The target is a DUF1292 domain-containing protein from Ezakiella, or possibly one domain of it. Its binding site consists mostly of strands, with a few loop residues. The binder is a nanobody, numbered sequentially along its chain.

Target: MPESLAVFNESGEATNYLVQARFDLNGQEYIAISSAEDLSDELLFLRVEIDGSGNTIYTEPFPMETRKLEEKYKSIKKLLN

Starting nanobody: QVQLQESGGGLVQAGGSLRLSCAASGRTSSILAVGWFRQAPGKEREFVAAILWSTGITKYVDSVKGRFTISRDNSKNTVYLEMNSLKPEDTAVYYCGAQDLSAPTDRYRNKYDYWGQGTQVTVSS

Structure prediction before any mutation:
């Protein structure tokens, strides 16, 4: 079963994503996600952090991280073929 | 469903050490993170430490940094809290909680979906 992520906005609307990879890069956890509802192959990355209350949050990576994240993702997928 | 059971609590003198265990069973492959919390009488439950299940990345509340260590045994579904240099103000019921990967997130924030029943830690002066 592929890993999925359902995100509710303030209006109670849900967006569903498929988690294409979960990985570490330089001591920080990331996920690579794509829309479960849109057939676009567009890939997004999110940081996985623990906030001050102990809850796990997903945050937007800094723009300068994007190239390294894409390189890491491609490396992971090449190993899986 | 994930079930959590804490153990290892007890009475210890100030300056002493204890190791708490949080044994997870059930659908443990769905765990995103495990956290330790504590609650003293008349106070709200407060965060102590958490660990990401996949990568082992950790976070601590400032008051326990350098004294407490959270860890996970990769061969077991057990998370530990090693508590050193204990102080009377560490006296509380300690709970472990787990966040479920499959639970929906509200505006990209996950909450704790499962809780143990707690283990008492009492630090005497």
């Amino acid at each position: 079963m592929p890993e999925s992520l359902a995100v509710f906005n303030e209006s109670g609307e849900a967006t569903n994503y498929l988690v294409q990879a979960r990985f570490d890069l330089n001591g920080q956890e990331y996920i690579a996600i794509s829309s479960a509802e849109d057939l676009s192959d567009e890939l997004l990355f999110l940081r996985v952090e623990i906030d001050g209350s102990g809850n796990t949050i997903y945050t937007e990576p800094f723009p300068m991280e994007t190239r390294k994240l894409e390189e890491k993702y491609k490396s992971i997928k090449k190993l899986l073929n | 469903q994930v079930q959590l059971q804490e153990s290892g609590g007890g009475l210890v003198q100030a300056g002493g050490s204890l190791r708490l265990s949080c044994a997870a069973s059930g659908r443990t492959s769905s765990i995103l993170a495990v956290g330790w919390f504590r609650q003293a009488p008349g106070k709200e439950r407060e965060f102590v430490a958490a660990i990401l299940w996949s990568t082992g990345i950790t976070k601590y509340v400032d008051s326990v940094k350098g004294r407490f260590t959270i860890s996970r045994d990769n061969s077991k579904n057990t998370v530990y809290l090693e508590m050193n240099s204990l102080k009377p103000e560490d006296t509380a019921v300690y709970y472990c909680g787990a966040q479920d990967l499959s639970a929906p997130t509200d505006r990209y924030r996950n909450k704790y979906d499962y809780w143990g029943q707690g283990t008492q830690v009492t630090v005497s002066s």

Structures and outcomes here are all computed, not measured. Each variant is compared with the current lead, initially the starting nanobody, and its replacements carry forward only if it does better.

## Variant 1

Problem: N110, in the nanobody's CDR3, hydrogen-bonds to target N55 and T56. Is N110L a predicted gain, loss or wash?

Solution: A loss. Leucine keeps the backbone pairing with T56 and packs against target Y58, but the other hydrogen bonds go. Its modest nonpolar surface probably cannot compensate.

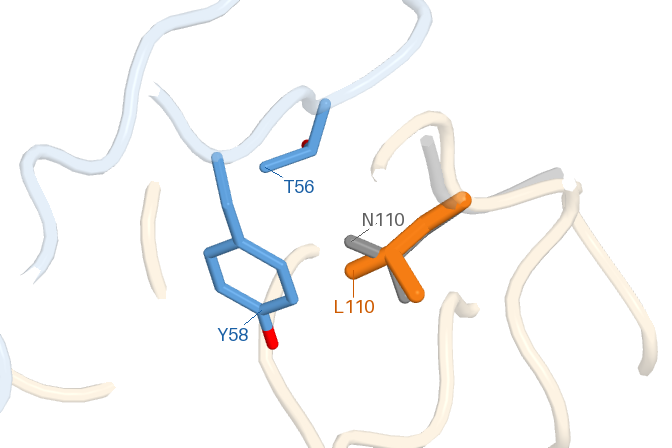
N110L near target T56 and Y58, with the old side chain gray, the new one orange and target residues blue. Dashes in these pictures mark polar contacts in a single prediction; some don't hold up in repeat predictions, and the text doesn't count them.

## Variant 2

Problem: CDR3's D106 only grazes target F8. How does D106G change predicted binding?

Solution: It erodes it badly, leaving no reliable pose. So faint a contact cannot explain this; glycine may make the loop too flexible.

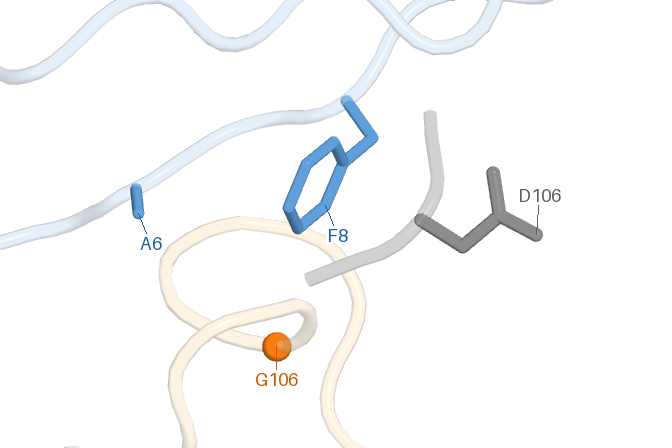
D106G on the earlier design's pose, near target A6 and F8.

## Variant 3

Problem: CDR3's T105 packs against target L5 and V7 and pairs with the backbone of A6 and F8. Is T105R expected to bind less well than the current lead?

Solution: Yes, weaker binding is predicted. Arginine finds no stable contact, and nanobody P104 loses target F8. A long, charged side chain likely suits this nonpolar strand poorly.

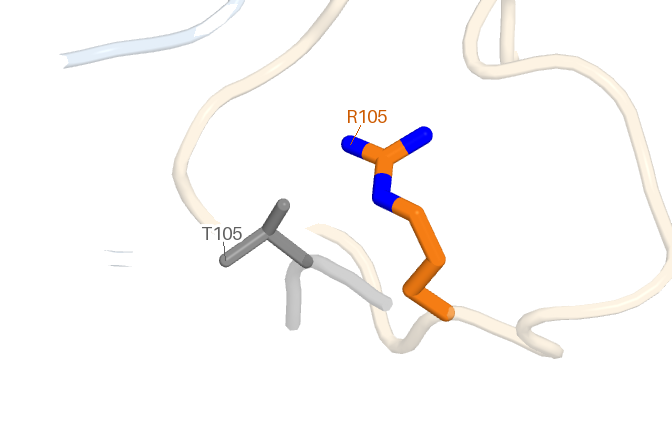
T105R, with the old binder laid onto the new pose and no target residue close enough to draw.

## Variant 4

Problem: CDR1's L32 rests on target T56, CDR2's T55 touches target D24 and hydrogen-bonds to E29, and T105 lies along target L5 to F8. What is the verdict on L32N+T55Q+T105R?

Solution: Very unfavorable; predicted binding plunges and no dependable pose emerges. T105R alone is less damaging, so the others probably add harm, in unknown shares.

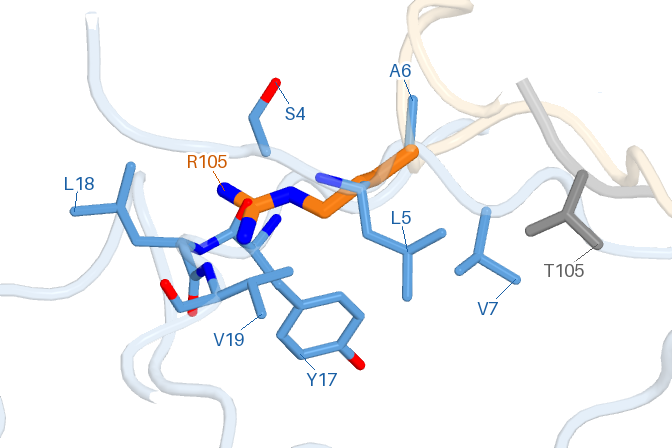
T105R on the earlier design's pose, near target L5, A6 and V7.

## Variant 5

Problem: CDR3's Y112 packs against target G54 and hydrogen-bonds to its backbone. Is Y112R a modelled gain, loss or wash?

Solution: A loss. Arginine holds no lasting contact, and nanobody Q99 also loses its bond to G54, though other CDR3 residues reach target Y58. A flat ring probably fits better against glycine's exposed backbone.

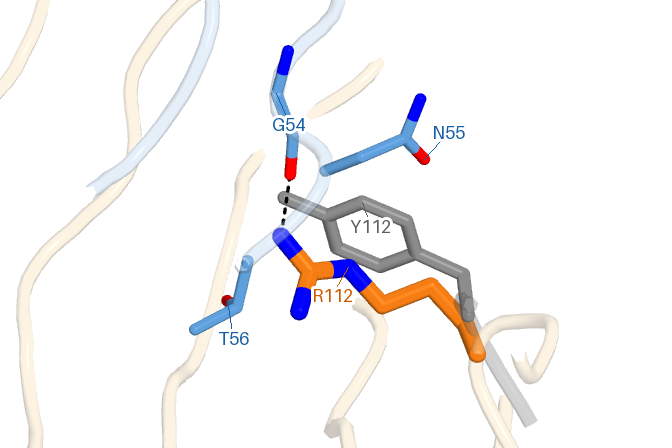
Y112R near target G54, N55 and T56.

## Variant 6

Problem: Nanobody T105 still lies against target L5 to F8. What does T105N do to computed binding?

Solution: It erodes it severely, with no trustworthy pose. Like arginine, asparagine lacks threonine's branching next to the backbone, which may favor the extended shape needed for strand pairing.

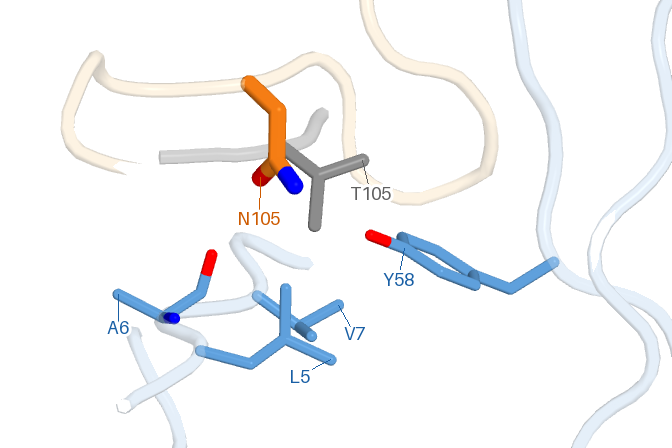
T105N on the earlier design's pose, near target L5, A6, V7 and Y58.

## Variant 7

Problem: CDR3's Y108 packs against target V7, L46 and Y58 and pairs with Y58's backbone. Is Y108H predicted to bind less well than the current lead?

Solution: Yes, its predicted binding is weaker. The nanobody docks differently, and histidine has no consistent partner. Its smaller, more polar ring likely covers this hydrophobic patch poorly.

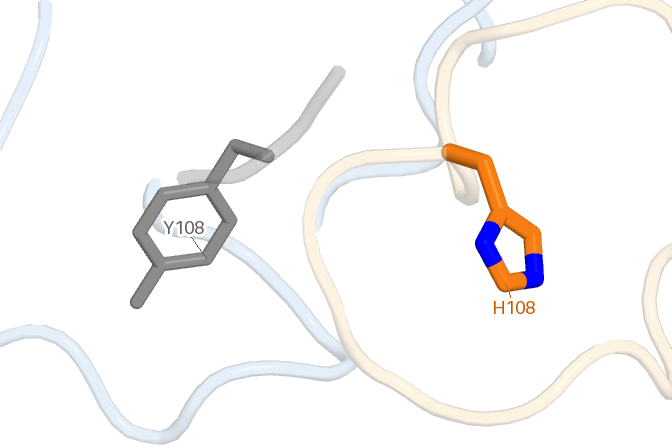
Y108H, with the old binder laid onto the new pose and no target residue within drawing range.

## Variant 8

Problem: CDR1's L32 sits against target T56. What verdict does L32Y earn?

Solution: Strongly unfavorable; predicted binding falls sharply and the pose becomes uncertain. Tyrosine may be too bulky here.

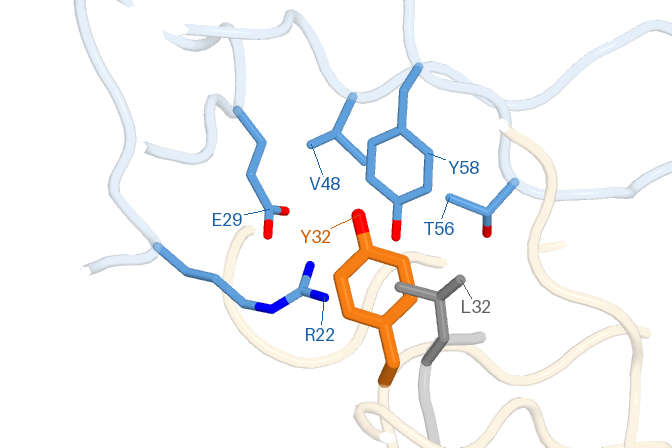
L32Y among target R22, E29, V48, T56 and Y58.

## Variant 9

Problem: CDR3's L101 packs against target E3. Quick check on L101I: predicted gain, loss or wash?

Solution: A gain, making this the current lead. Isoleucine keeps E3 and adds target V19 and R22, although nanobody L32 and N110 stop packing on target T56. The side chains are the same size, so shape is the likely reason: earlier branching seems to fit valine and the nonpolar stem of arginine.

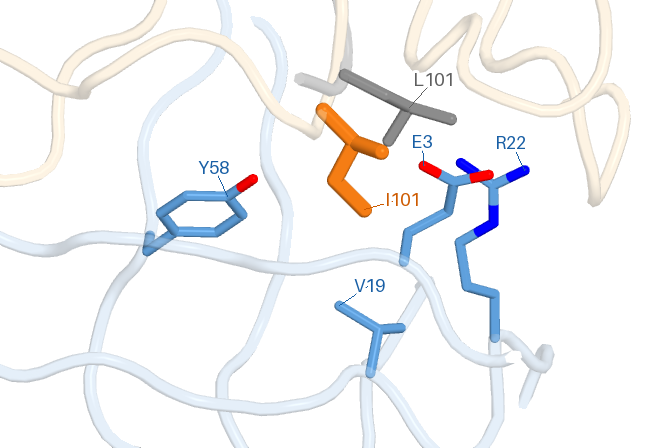
L101I near target E3, V19, R22 and Y58.

## Variant 10

Problem: Nanobody L32 now only brushes the target around V48 and T56. CDR3's R109 forms a salt bridge with target D51, while N110 hydrogen-bonds to T56 and packs against Y58. How does L32I+R109A+N110W change modelled binding?

Solution: It boosts it, and all three replacements join the current lead. Tryptophan keeps the backbone pairing with T56 and spans target L5, T56 and Y58. I32 and A109 make little contact, and the salt bridge is gone. The broad ring plausibly buries more nonpolar surface, but this variant cannot assign the credit.

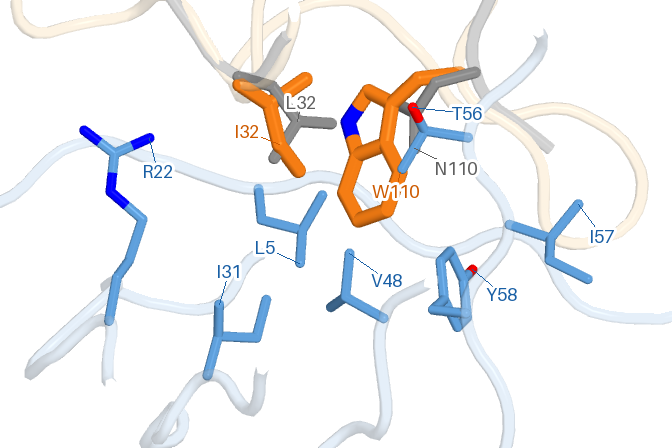
N110W and L32I near target L5, V48, T56 and Y58.

## Variant 11

Problem: In CDR3, Q99 hydrogen-bonds to target G54 and T56, P104 skims F8, and W110 covers L5, T56 and Y58. Is Q99E+P104D+W110G expected to bind less well than the current lead?

Solution: Yes, far weaker binding is predicted. E99 bonds to T56 but loses G54, and D104 stays marginal. G110 retains only the backbone pairing, and nanobody Y108 stops packing against Y58. Losing the ring is a likely contributor, though added negative charge near an acidic target could also matter.

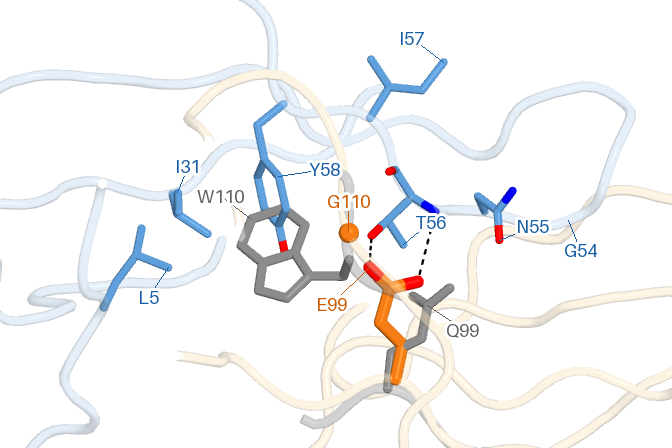
W110G and Q99E near target L5, G54, T56 and Y58.

## Variant 12

Problem: CDR1's I32 and A33 lightly touch target T56, and CDR2's L52 packs against E29, V48 and I50. What is the verdict on I32R+A33L+L52V?

Solution: Very unfavorable; computed binding drops steeply, with no credible pose. Larger CDR1 residues may crowd the interface, and valine may fall short of V48 and I50, but these effects cannot be separated.

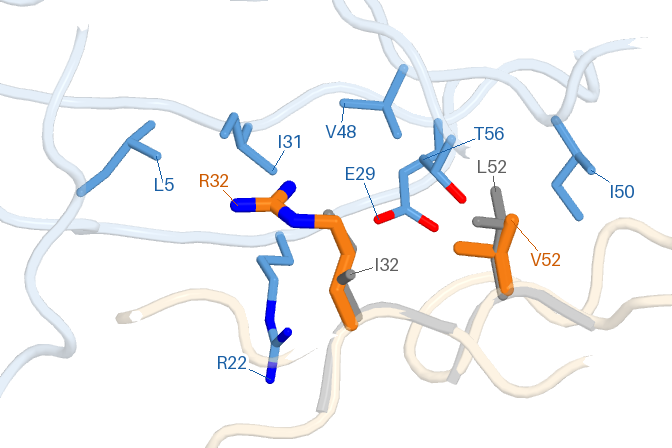
I32R and L52V on the earlier design's pose, near target E29, V48, I50 and T56.

## Variant 13

Problem: CDR1's S29 hydrogen-bonds to target E3 and R22, and S30 grazes E3. CDR2's T55 packs against target F23, D24 and E29. Is S29G+S30Y+T55S a predicted gain, loss or wash?

Solution: A loss. G29 keeps the backbone bond to R22 but loses E3, Y30 adds only glancing contacts, and S55 gives up F23. Nanobody R27 also loses its salt bridge to E3. The missing hydroxyl at 29 and methyl at 55 may both contribute.

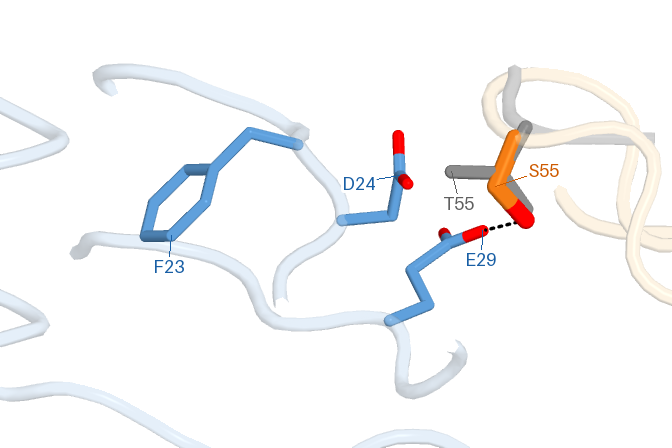
T55S beside target F23, D24 and E29.

## Variant 14

Problem: Nanobody S29 hydrogen-bonds to target E3 and, through its backbone, to R22. How does S29D alter predicted binding?

Solution: It erodes it heavily, and no convincing pose remains. Aspartate probably repels E3 and, like glycine, lacks a hydroxyl to offer it.

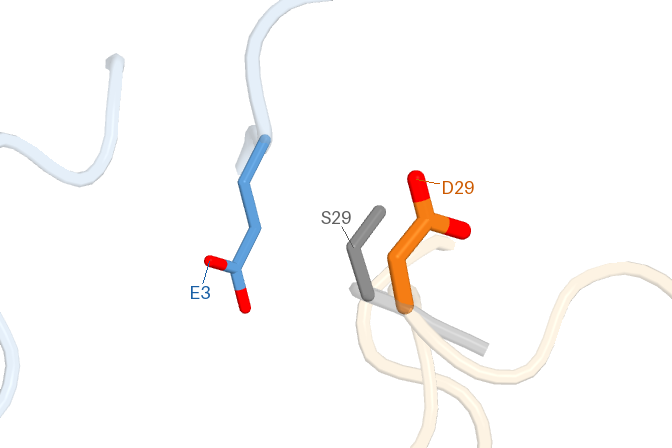
S29D beside target E3.

## Variant 15

Problem: Nanobody W110 lies across target L5, T56 and Y58. Is W110I expected to bind less well than the current lead?

Solution: Yes, much weaker binding is predicted. Isoleucine keeps the backbone pairing and Y58 but no longer packs against L5 or T56, and CDR1 loses bonds to target E3 and R22. This isolates tryptophan's value in the current lead. As with leucine earlier, hydrophobicity without breadth appears insufficient.

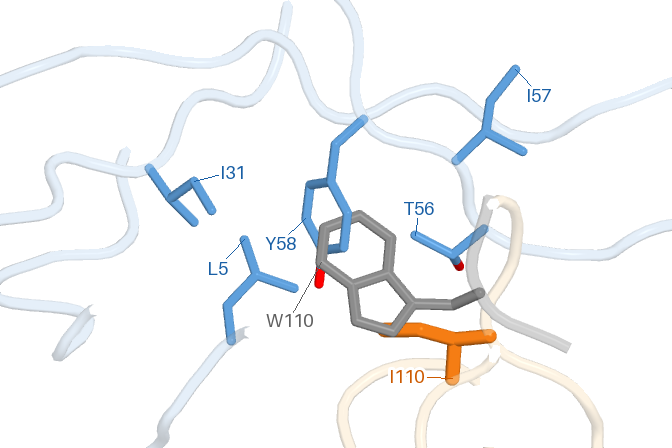
W110I near target L5, T56 and Y58.

## Variant 16

Problem: CDR1's R27 forms a salt bridge with target E3. In CDR3, A109 brushes target T56 and I57, and Y112 holds G54. What verdict would you give R27H+A109T+Y112D?

Solution: Strongly unfavorable; predicted binding falls a long way and the pose shifts. H27 and D112 have no stable contacts, T109 only grazes target N55, and nanobody W110 now reaches G54. Losing both the salt bridge and the tyrosine ring probably loosens the fit.

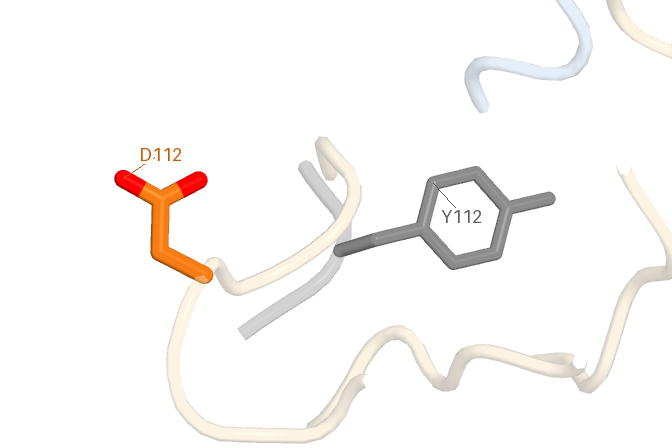
Y112D, with the old binder laid onto the new pose and no target residue near enough to show.

## What this target wants

The best design is variant 10, carrying L32I+L101I+R109A+N110W. It is predicted to bind far better than the start, with a confidently modelled interface.

Final nanobody: QVQLQESGGGLVQAGGSLRLSCAASGRTSSIIAVGWFRQAPGKEREFVAAILWSTGITKYVDSVKGRFTISRDNSKNTVYLEMNSLKPEDTAVYYCGAQDISAPTDRYAWKYDYWGQGTQVTVSS

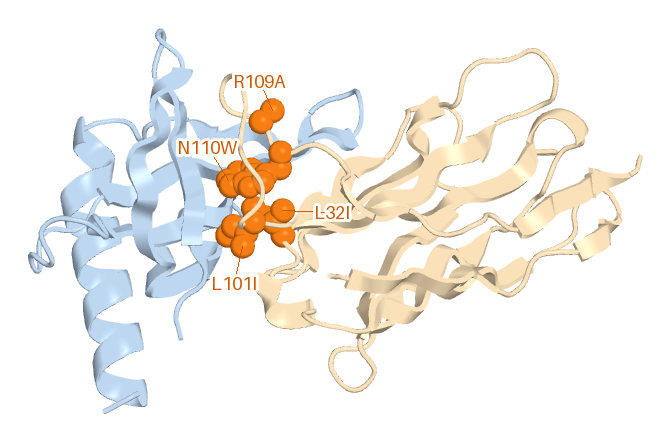
The final complex, with the target pale blue, the nanobody pale orange and side chains that differ from the start as orange spheres.

The predictions favor a CDR3 that pairs with the backbone of target T56 and Y58 and covers nearby surface with large rings: tryptophan at 110, reaching target L5, and tyrosine at 108 and 112. They prefer isoleucine to leucine at 101, against target V19 and R22. Nanobody Q99 adds hydrogen bonds to target G54 and T56.

In CDR1, the models favor a positive charge at 27 and a hydroxyl at 29, both facing target E3. In CDR2, they place L52 against target V48 and I50, with S54 and T55 bonding to target E29, although no variant tests these positions alone. The salt bridge from 109 appears dispensable, at least alongside W110.

The predictions argue against smaller side chains replacing the CDR3 rings, an acid facing target E3, and extra bulk at nanobody position 32. They also favor keeping T105 and D106, which are not among the final design's main contacts but may support the shape of CDR3.